# Design review: a nanobody against an EfeO-type cupredoxin-like domain

The target is an EfeO-type cupredoxin-like domain-containing protein from an Actinomycetota bacterium, and the sequence here may cover just one domain of it.

Target sequence: MFFVATRATLNISSTAFDKSRIVIARNGVLTIRNADRKPYVLTIGATPLTVRAKSSASLRLPQKGTFSIVCAKWPSLVATVVVK

The binder is a 125-residue nanobody (VHH). Residues are numbered sequentially along each chain, without an antibody numbering scheme.

Starting nanobody: QVQLQESGGGLVQAGGSLRLSCAASGRTSGILIMGWFRQAPGKEREFVATINWRNGNTYYTDSVKGRFTISRDNAKNTVYLQMNSLKPDDTAVYYCAAVAPYRDSSGEPGVKSYWGQGTQVTVSS

Backbone model:
Amino acid sequence: MFFVATRATLNISSTAFDKSRIVIARNGVLTIRNADRKPYVLTIGATPLTVRAKSSASLRLPQKGTFSIVCAKWPSLVATVVVK
Amino acid sequence: QVQLQESGGGLVQAGGSLRLSCAASGRTSGILIMGWFRQAPGKEREFVATINWRNGNTYYTDSVKGRFTISRDNAKNTVYLQMNSLKPDDTAVYYCAAVAPYRDSSGEPGVKSYWGQGTQVTVSS
């Protein structure tokens, strides 16, 4: 049996996420931590999220489903979030 | 699940032009982003240009703005890079990249990036 986390973190270093897939509960909070010296504009599902250099940003995920995390400038920044 | 094949590289004099092509094959429905990256010897791979596959919005690194143009042919699942006013500093291996849906061996859906093998562009003075 596995508990579905209400908080989860993806870390960015070297223009890549530390995980390619993450699972979070509905209404959970996803935090993106950016260890790189450049900012990234991510799209999570249809929602933009800017993560400044050496900083973090968070997003609440209210709807169940499978969503992409992508960055238009950096195809290596790609992951999948499953909201249960 | 997506295969990328670059073409159009070569040797050209400074001030000249080249046109790169990258054809996507395999499971190409749902492509989100395609684009070009480059890597010179001893340097990190760097962003050159990308295009959002659905709305056509384009993005360029500053050093190529006004000289390079990214475009697409949706019917051929092909992205192009028109490179004008080439400089020796543009010398690199140019890689095509795509972001597209994928399913793992268990059938679970996801998104991942795909990369071509690269095509050499050499600009001589």
């Amino acid at each position: 049996m596995f508990f579905v986390a209400t908080r989860a973190t993806l870390n960015i270093s070297s223009t890549a996420f530390d995980k390619s897939r993450i699972v979070i509960a509905r209404n959970g909070v996803l935090t993106i931590r950016n260890a790189d010296r450049k900012p990234y504009v991510l799209t999570i599902g249809a929602t933009p999220l800017t993560v400044r250099a050496k900083s973090s940003a968070s997003l609440r995920l209210p709807q169940k489903g499978t969503f992409s995390i992508v960055c238009a400038k950096w195809p290596s920044l790609v992951a999948t979030v499953v909201v249960k | 699940q997506v295969q990328l094949q670059e073409s159009g590289g070569g040797l050209v004099q400074a001030g000249g032009s080249l046109r790169l092509s990258c054809a996507a094959s395999g499971r190409t429905s749902g492509i989100l982003i395609m684009g070009w990256f480059r890597q010179a010897p001893g340097k990190e791979r760097e962003f050159v240009a990308t295009i959002n596959w659905r709305n056509g919005n384009t993005y360029y690194t500053d050093s190529v703005k006004g000289r390079f143009t990214i475009s697409r042919d949706n019917a051929k699942n092909t992205v192009y890079l028109q490179m004008n006013s080439l400089k020796p500093d543009d010398t690199a291996v140019y890689y095509c990249a795509a972001v597209a849906p994928y399913r793992d061996s268990s059938g679970e859906p996801g998104v991942k990036s795909y990369w071509g093998q690269g095509t050499q562009v050499t600009v001589s003075s």

The target site combines strand residues R21, T66, F67, S68, V70, V78 and T80 with a loop running from C71 to S76. At the start, the nanobody's framework and CDR2 meet the loop, CDR1 touches target V70, and CDR3 stretches from target P75 across the strands to R21.

Nothing here has been assayed: all structures and effects on binding are model predictions. Each candidate is made from, and compared with, the best design so far, called the incumbent.

## L32→F

Introduce L32→F and what you get is a predicted improvement in binding. In CDR1, the leucine only grazes target S68 and V70, whereas the phenylalanine rests against S68, and binder I33 gains contact with target A72. The broader ring probably helps CDR1 settle onto the strand. This candidate becomes the incumbent.

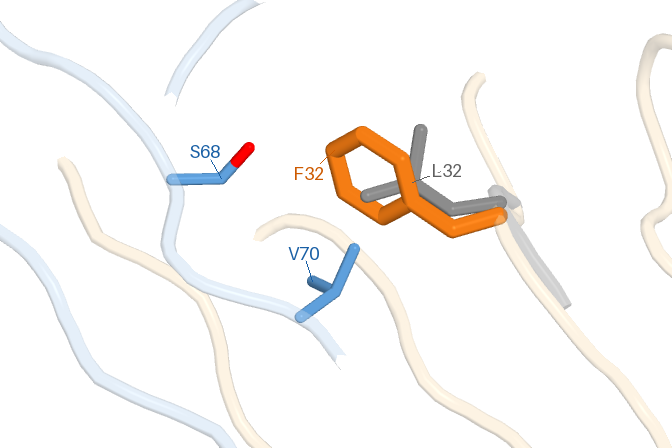
L32→F beside target S68 and V70, with the old side chain gray, the new one orange and target residues blue. The close-ups each come from a single predicted structure, whose polar contacts are dashed; the text goes by what most predictions agree on, which may be fewer bonds.

## P109→I

P109→I seems to diminish predicted affinity. This CDR3 position keeps its backbone hydrogen bond to target R21, and binder E108 gains contact with that arginine, but binder I33 loses target A72. Giving up proline's rigidity may shift the fit in this background. The proline stays.

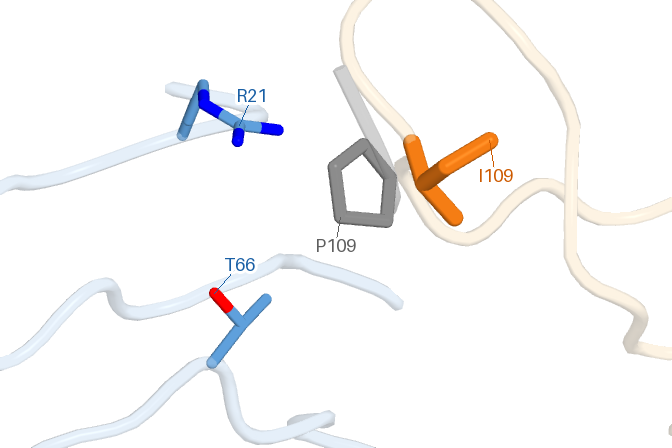
P109→I with target R21 and T66.

## F32→S/A97→P/V111→I

For F32→S/A97→P/V111→I, the computed call on binding is unfavorable. Serine gives up the ring's contact with target S68, and binder I33 again loses target A72. In CDR3, P97 still meets target P75, while I111 adds target A79 to valine's contacts. The weaker CDR1 contact is a plausible cause, though the three mutations are not separated. None is kept.

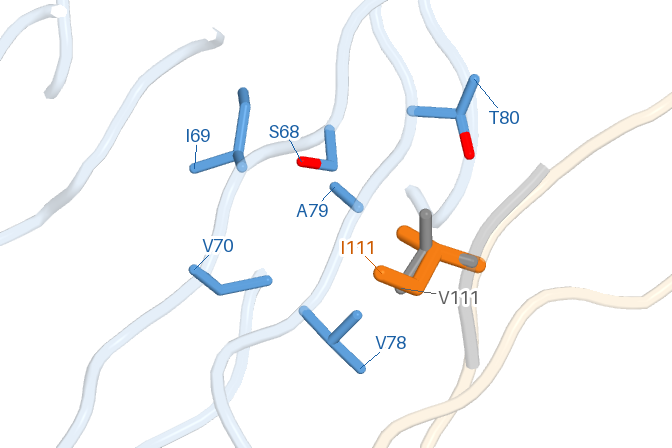
V111→I among target S68, V70, V78, A79 and T80.

## P101→E

Applied to this binder, P101→E is predicted to be detrimental to binding. Neither residue makes lasting contact with the target from this CDR3 position, and binder S113 and W115 actually gain interactions with target P75. The contacts do not explain the decline; proline may help shape the loop. The incumbent stands.

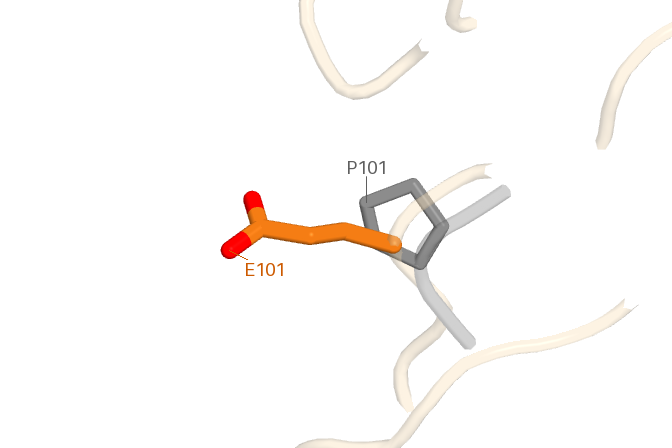
P101→E, with no target residue near enough to draw.

## I33→L/N52→E

Modelled engagement of the target intensifies with I33→L/N52→E. Leucine in CDR1 keeps target A72 and trades V70 for P75. In CDR2, glutamate reaches target A72, where asparagine had no stable contact. Both now lie against the target loop, which may explain the gain, but neither can take sole credit. The pair joins F32 in the incumbent.

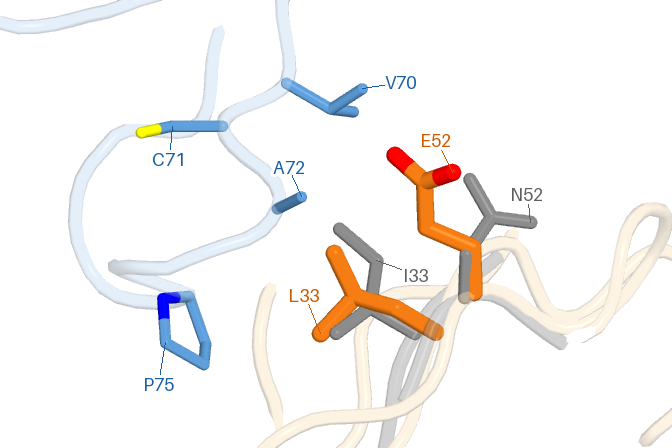
I33→L/N52→E near target V70, C71, A72 and P75.

## L33→S/E52→D

Introduce L33→S/E52→D and predicted binding declines. Serine loses target P75 and only brushes A72, while aspartate still reaches A72. CDR3 gains contacts, including a salt bridge from binder E108 to target R21, but these apparently cannot replace leucine's nonpolar cover of the loop. Both mutations are dropped.

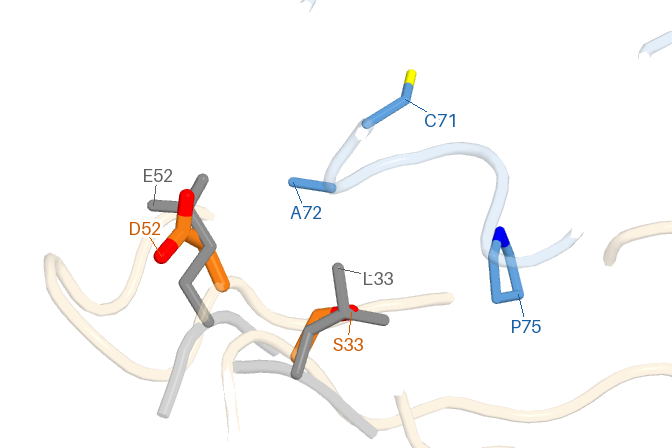
L33→S/E52→D near target C71, A72 and P75.

## Y59→T/V111→L/K112→R

Y59→T/V111→L/K112→R seems to diminish predicted affinity sharply. In the incumbent, Y59 in CDR2 lies against target A72 and K73, V111 against S68 and V78, and K112 just skims V78. The candidate cannot be placed reliably on the target, so its contacts are unknown. Losing the tyrosine ring is one possible cause. The incumbent is unchanged.

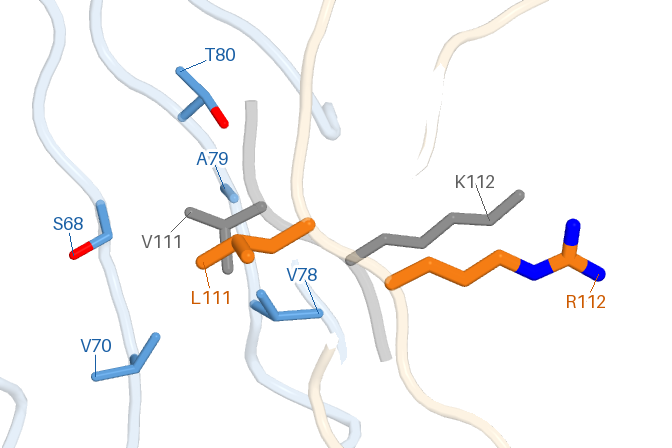
V111→L/K112→R with target S68, V70, V78, A79 and T80.

## T50→Y/P109→E/K112→F

The computed verdict on T50→Y/P109→E/K112→F is strongly unfavorable for binding. Beforehand, T50 in CDR2 hydrogen-bonds to the backbone of target A72, and P109 touches target T66 and bonds to R21 through its backbone. No dependable complex emerges afterwards. Tyrosine could crowd the target loop, but either CDR3 mutation could also be responsible. All are discarded.

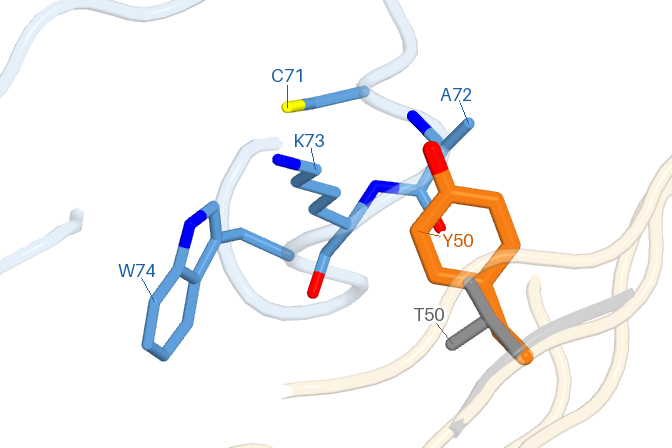
T50→Y, laid onto the earlier design's pose, with target C71, A72, K73 and W74.

## T50→I/G110→L

T50→I/G110→L is predicted to be highly detrimental to binding. Isoleucine removes the hydroxyl that bonds to target A72, and leucine adds bulk where a CDR3 glycine passes lightly by target R21 and T80. The binding mode becomes uncertain, leaving the cause unresolved, although glycine may permit a backbone shape that leucine resists. Neither is retained.

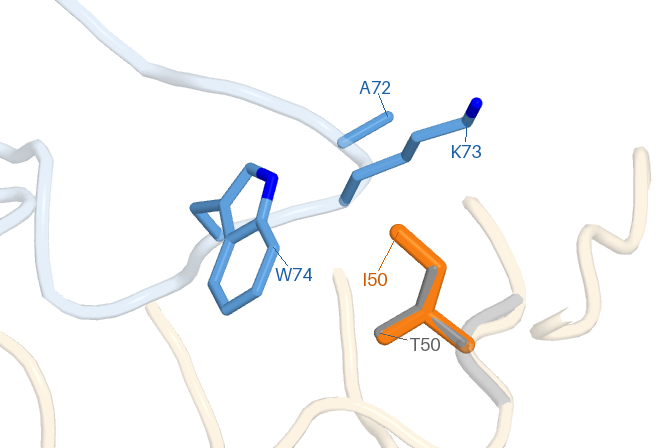
T50→I, laid onto the earlier design's pose, with target A72, K73 and W74.

## L33→I/V111→F

Predicted engagement wanes with L33→I/V111→F. Isoleucine returns from target P75 to V70, keeping A72. Phenylalanine exchanges target V78 for F67 and T80, preserving the S68 contact and the backbone hydrogen bond to T80, while binder V99 picks up V78. Either rearrangement could account for the loss. The incumbent holds.

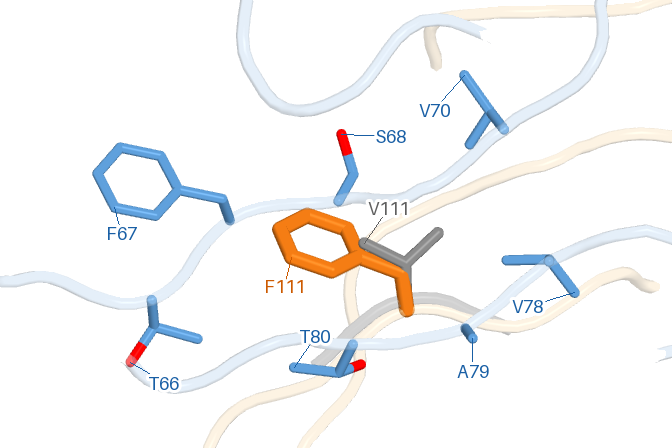
V111→F with target T66, F67, S68, V78 and T80.

## V111→W

Introduce V111→W and the result is a decline in predicted binding. Tryptophan spreads over target T66, F67, S68 and T80 and keeps the backbone hydrogen bond. However, it leaves target V78, and binder P109 loses target T66. The large ring may compete with that proline for space. Valine stays.

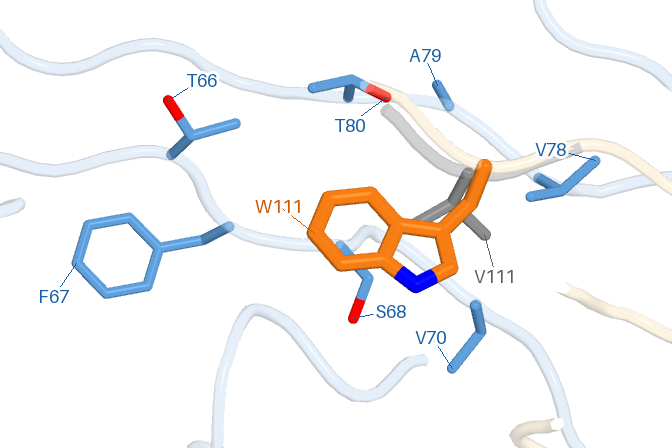
V111→W with target T66, F67, S68, V78 and T80.

## E52→I/E108→Y

E52→I/E108→Y seems to cut predicted affinity substantially. Isoleucine still touches target A72, and tyrosine, like glutamate, only grazes target R21. Binder L33, F37 and V111 lose target P75, W74 and V78 respectively, although binder V99 and W115 gain contacts. Removing two negative charges may be costly against a site bearing R21 and K73. Both glutamates remain.

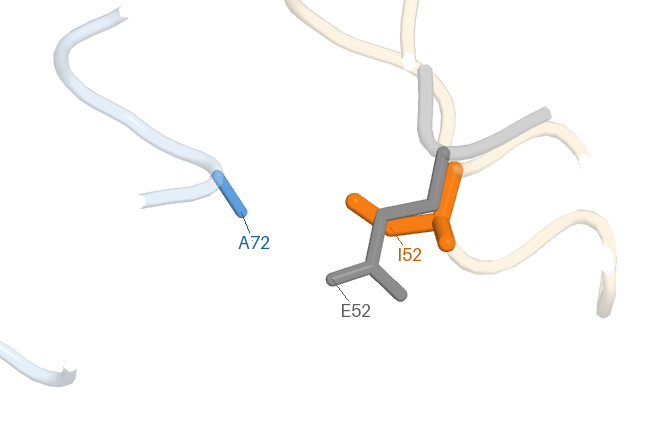
E52→I beside target A72.

## Y59→L/S113→K

For Y59→L/S113→K, the computed call on binding is very unfavorable. The mutations replace the ring against target A72 and K73 and the small CDR3 serine against target P75. The model finds no trustworthy arrangement for this candidate. Lost aromatic contact or a long, charged side chain beside the proline could each be the reason. The pair is rejected.

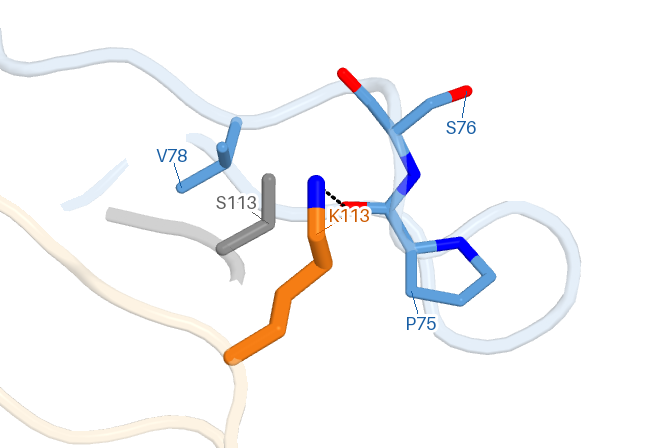
S113→K near target P75, S76 and V78.

## S113→I

On its own, S113→I is predicted to be severely detrimental to binding. Isoleucine keeps target P75 and adds V78, but binder F37 loses target W74 and binder A97 loses P75. A larger side chain here probably wedges the target loop away from its other partners, which would also fit the lysine result. Serine is kept.

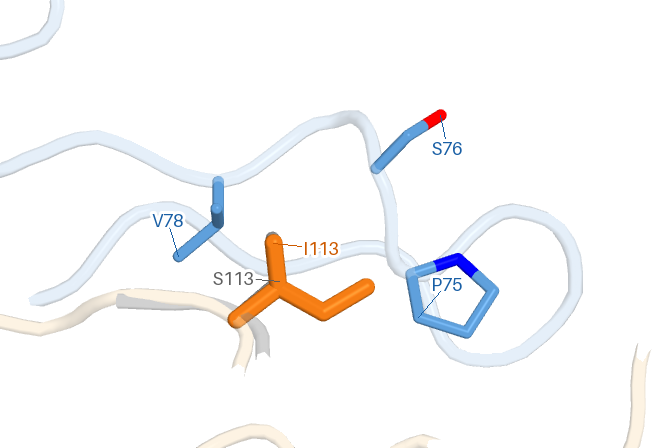
S113→I near target P75, S76 and V78.

## F32→L/P109→I/V111→W

Modelled engagement intensifies with F32→L/P109→I/V111→W. Leucine returns to a glancing touch on target S68 and V70. I109 lets go of target T66 but keeps its backbone bond to R21, and W111 leaves V78 to cover T66, F67, S68 and T80. Binder E108 forms a salt bridge with target R21, and framework W115 gains target P75.

In earlier single comparisons, each of these three residues was the less favored choice. They may now accommodate one another, with the mutations at 32 and 109 letting the tryptophan settle. All three enter the incumbent.

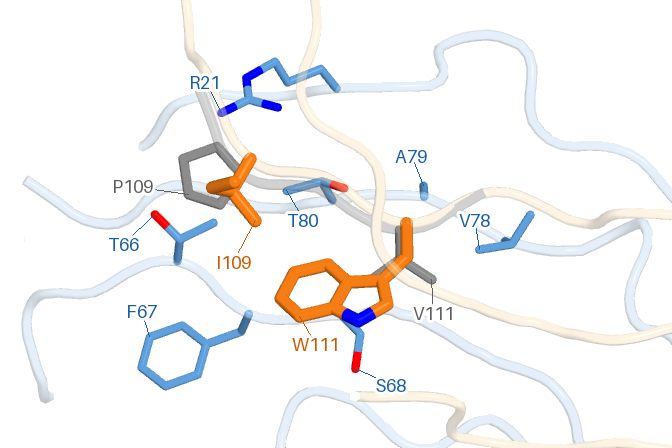
P109→I/V111→W with target R21, T66, F67, S68 and T80.

## W111→I

Introduce W111→I and predicted binding falls steeply. Isoleucine keeps target S68 and the backbone bond to T80 and regains V78, but gives up the ring's coverage of T66, F67 and T80. This single mutation shows that tryptophan matters alongside L32 and I109, probably through that broad contact. W111 stays.

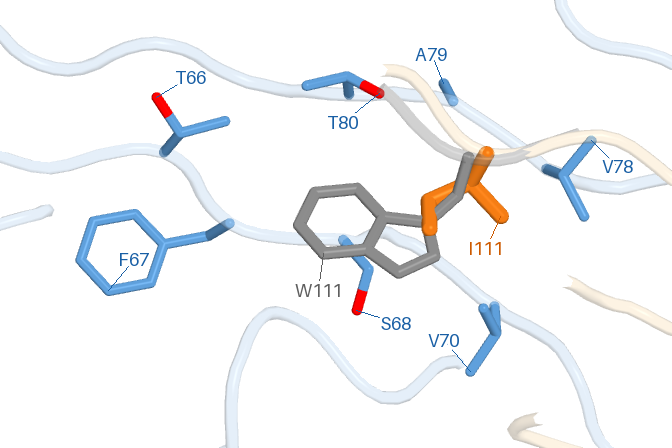
W111→I with target T66, F67, S68, V78 and T80.

## V99→M/G110→L

V99→M/G110→L seems to diminish predicted affinity greatly. V99 in CDR3 had rested on target P75, and G110 had skirted target R21 and T80. With no reliable placement of the candidate, crowding at either position remains only a guess. The incumbent is retained.

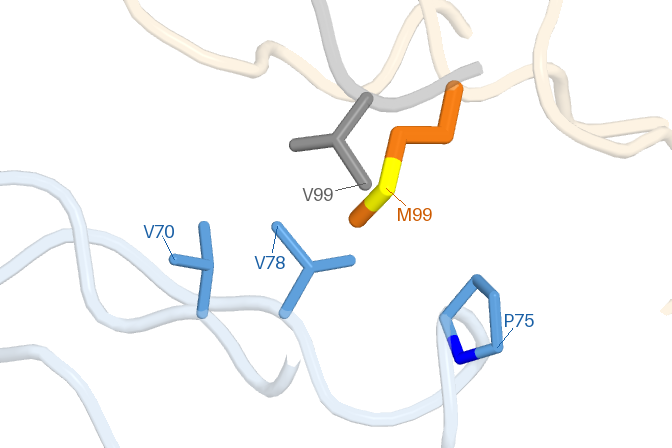
V99→M near target V70, P75 and V78.

## T50→V

The computed call on T50→V is about neutral for binding. Valine, similar in shape to threonine, keeps contact with target A72 but cannot hydrogen-bond to its backbone, and binder A97 loses target P75. The hydrogen bond therefore looks dispensable here, and size may matter more. Threonine remains.

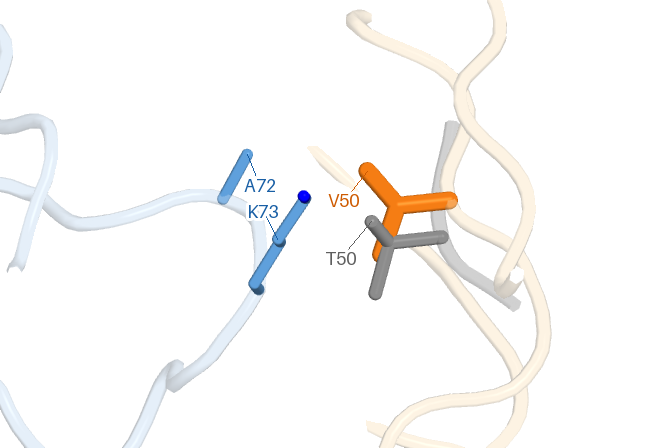
T50→V beside target A72 and K73.

## G110→L/K112→W

G110→L/K112→W is predicted to be strongly detrimental to binding. Both original residues touch the target only lightly, G110 at R21 and T80 and K112 at V78, yet the candidate has no credible bound arrangement. Bulk on either side of W111 may distort this stretch of CDR3. Neither mutation is adopted.

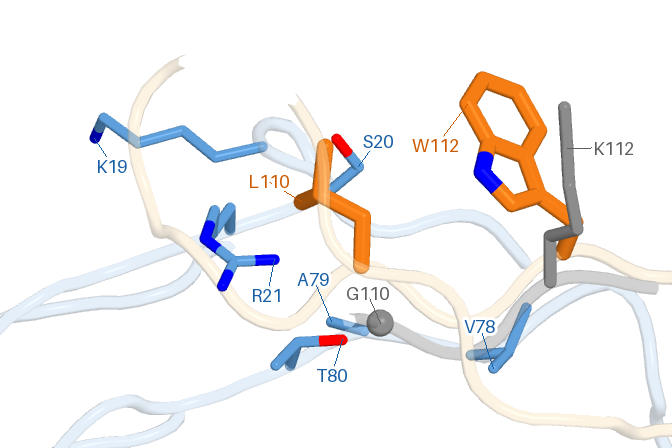
G110→L/K112→W, laid onto the earlier design's pose, with target R21, V78, A79 and T80.

## The resulting design

The best design is the incumbent established by F32→L/P109→I/V111→W. Relative to the start it carries I33→L/N52→E/P109→I/V111→W, with position 32 back at leucine. Its predicted binding is far better, and its interface is modelled with confidence.

Final nanobody: QVQLQESGGGLVQAGGSLRLSCAASGRTSGILLMGWFRQAPGKEREFVATIEWRNGNTYYTDSVKGRFTISRDNAKNTVYLQMNSLKPDDTAVYYCAAVAPYRDSSGEIGWKSYWGQGTQVTVSS

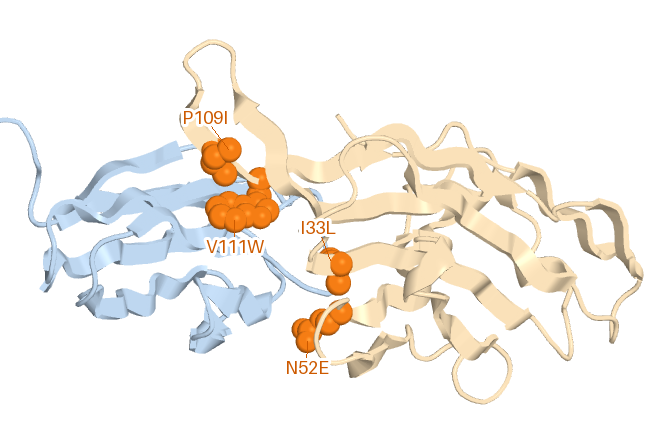
The whole final complex, with the target pale blue, the binder pale orange and side chains that differ from the start as orange spheres.

## What this target wants

At the target loop, the predictions favor a close, largely nonpolar fit. Binder F37 and F47 cover target K73 to P75, while A97, V99, S113 and W115 surround P75. Position 113 is best kept small. Binder L33, T50 and Y59 meet target A72, with threonine or valine acceptable at 50. Leucine at 33 and glutamate at 52 are favored as a pair.

On the strands, the predictions favor tryptophan at binder 111 over target T66, F67, S68 and T80, in the company of L32 and I109. Backbone hydrogen bonds from binder 109 to target R21 and from 111 to T80 hold CDR3 alongside, and acidic E108 pairs with R21.

The predictions disfavor glutamate at 101, isoleucine at 113 and shrinking W111 in the final background. Leucine at 110, replacements for Y59 or K112, and larger residues at 50 all accompany steep predicted losses, though only ever in combinations. Extra contacts alone are a poor guide, and neighboring mutations are best judged together.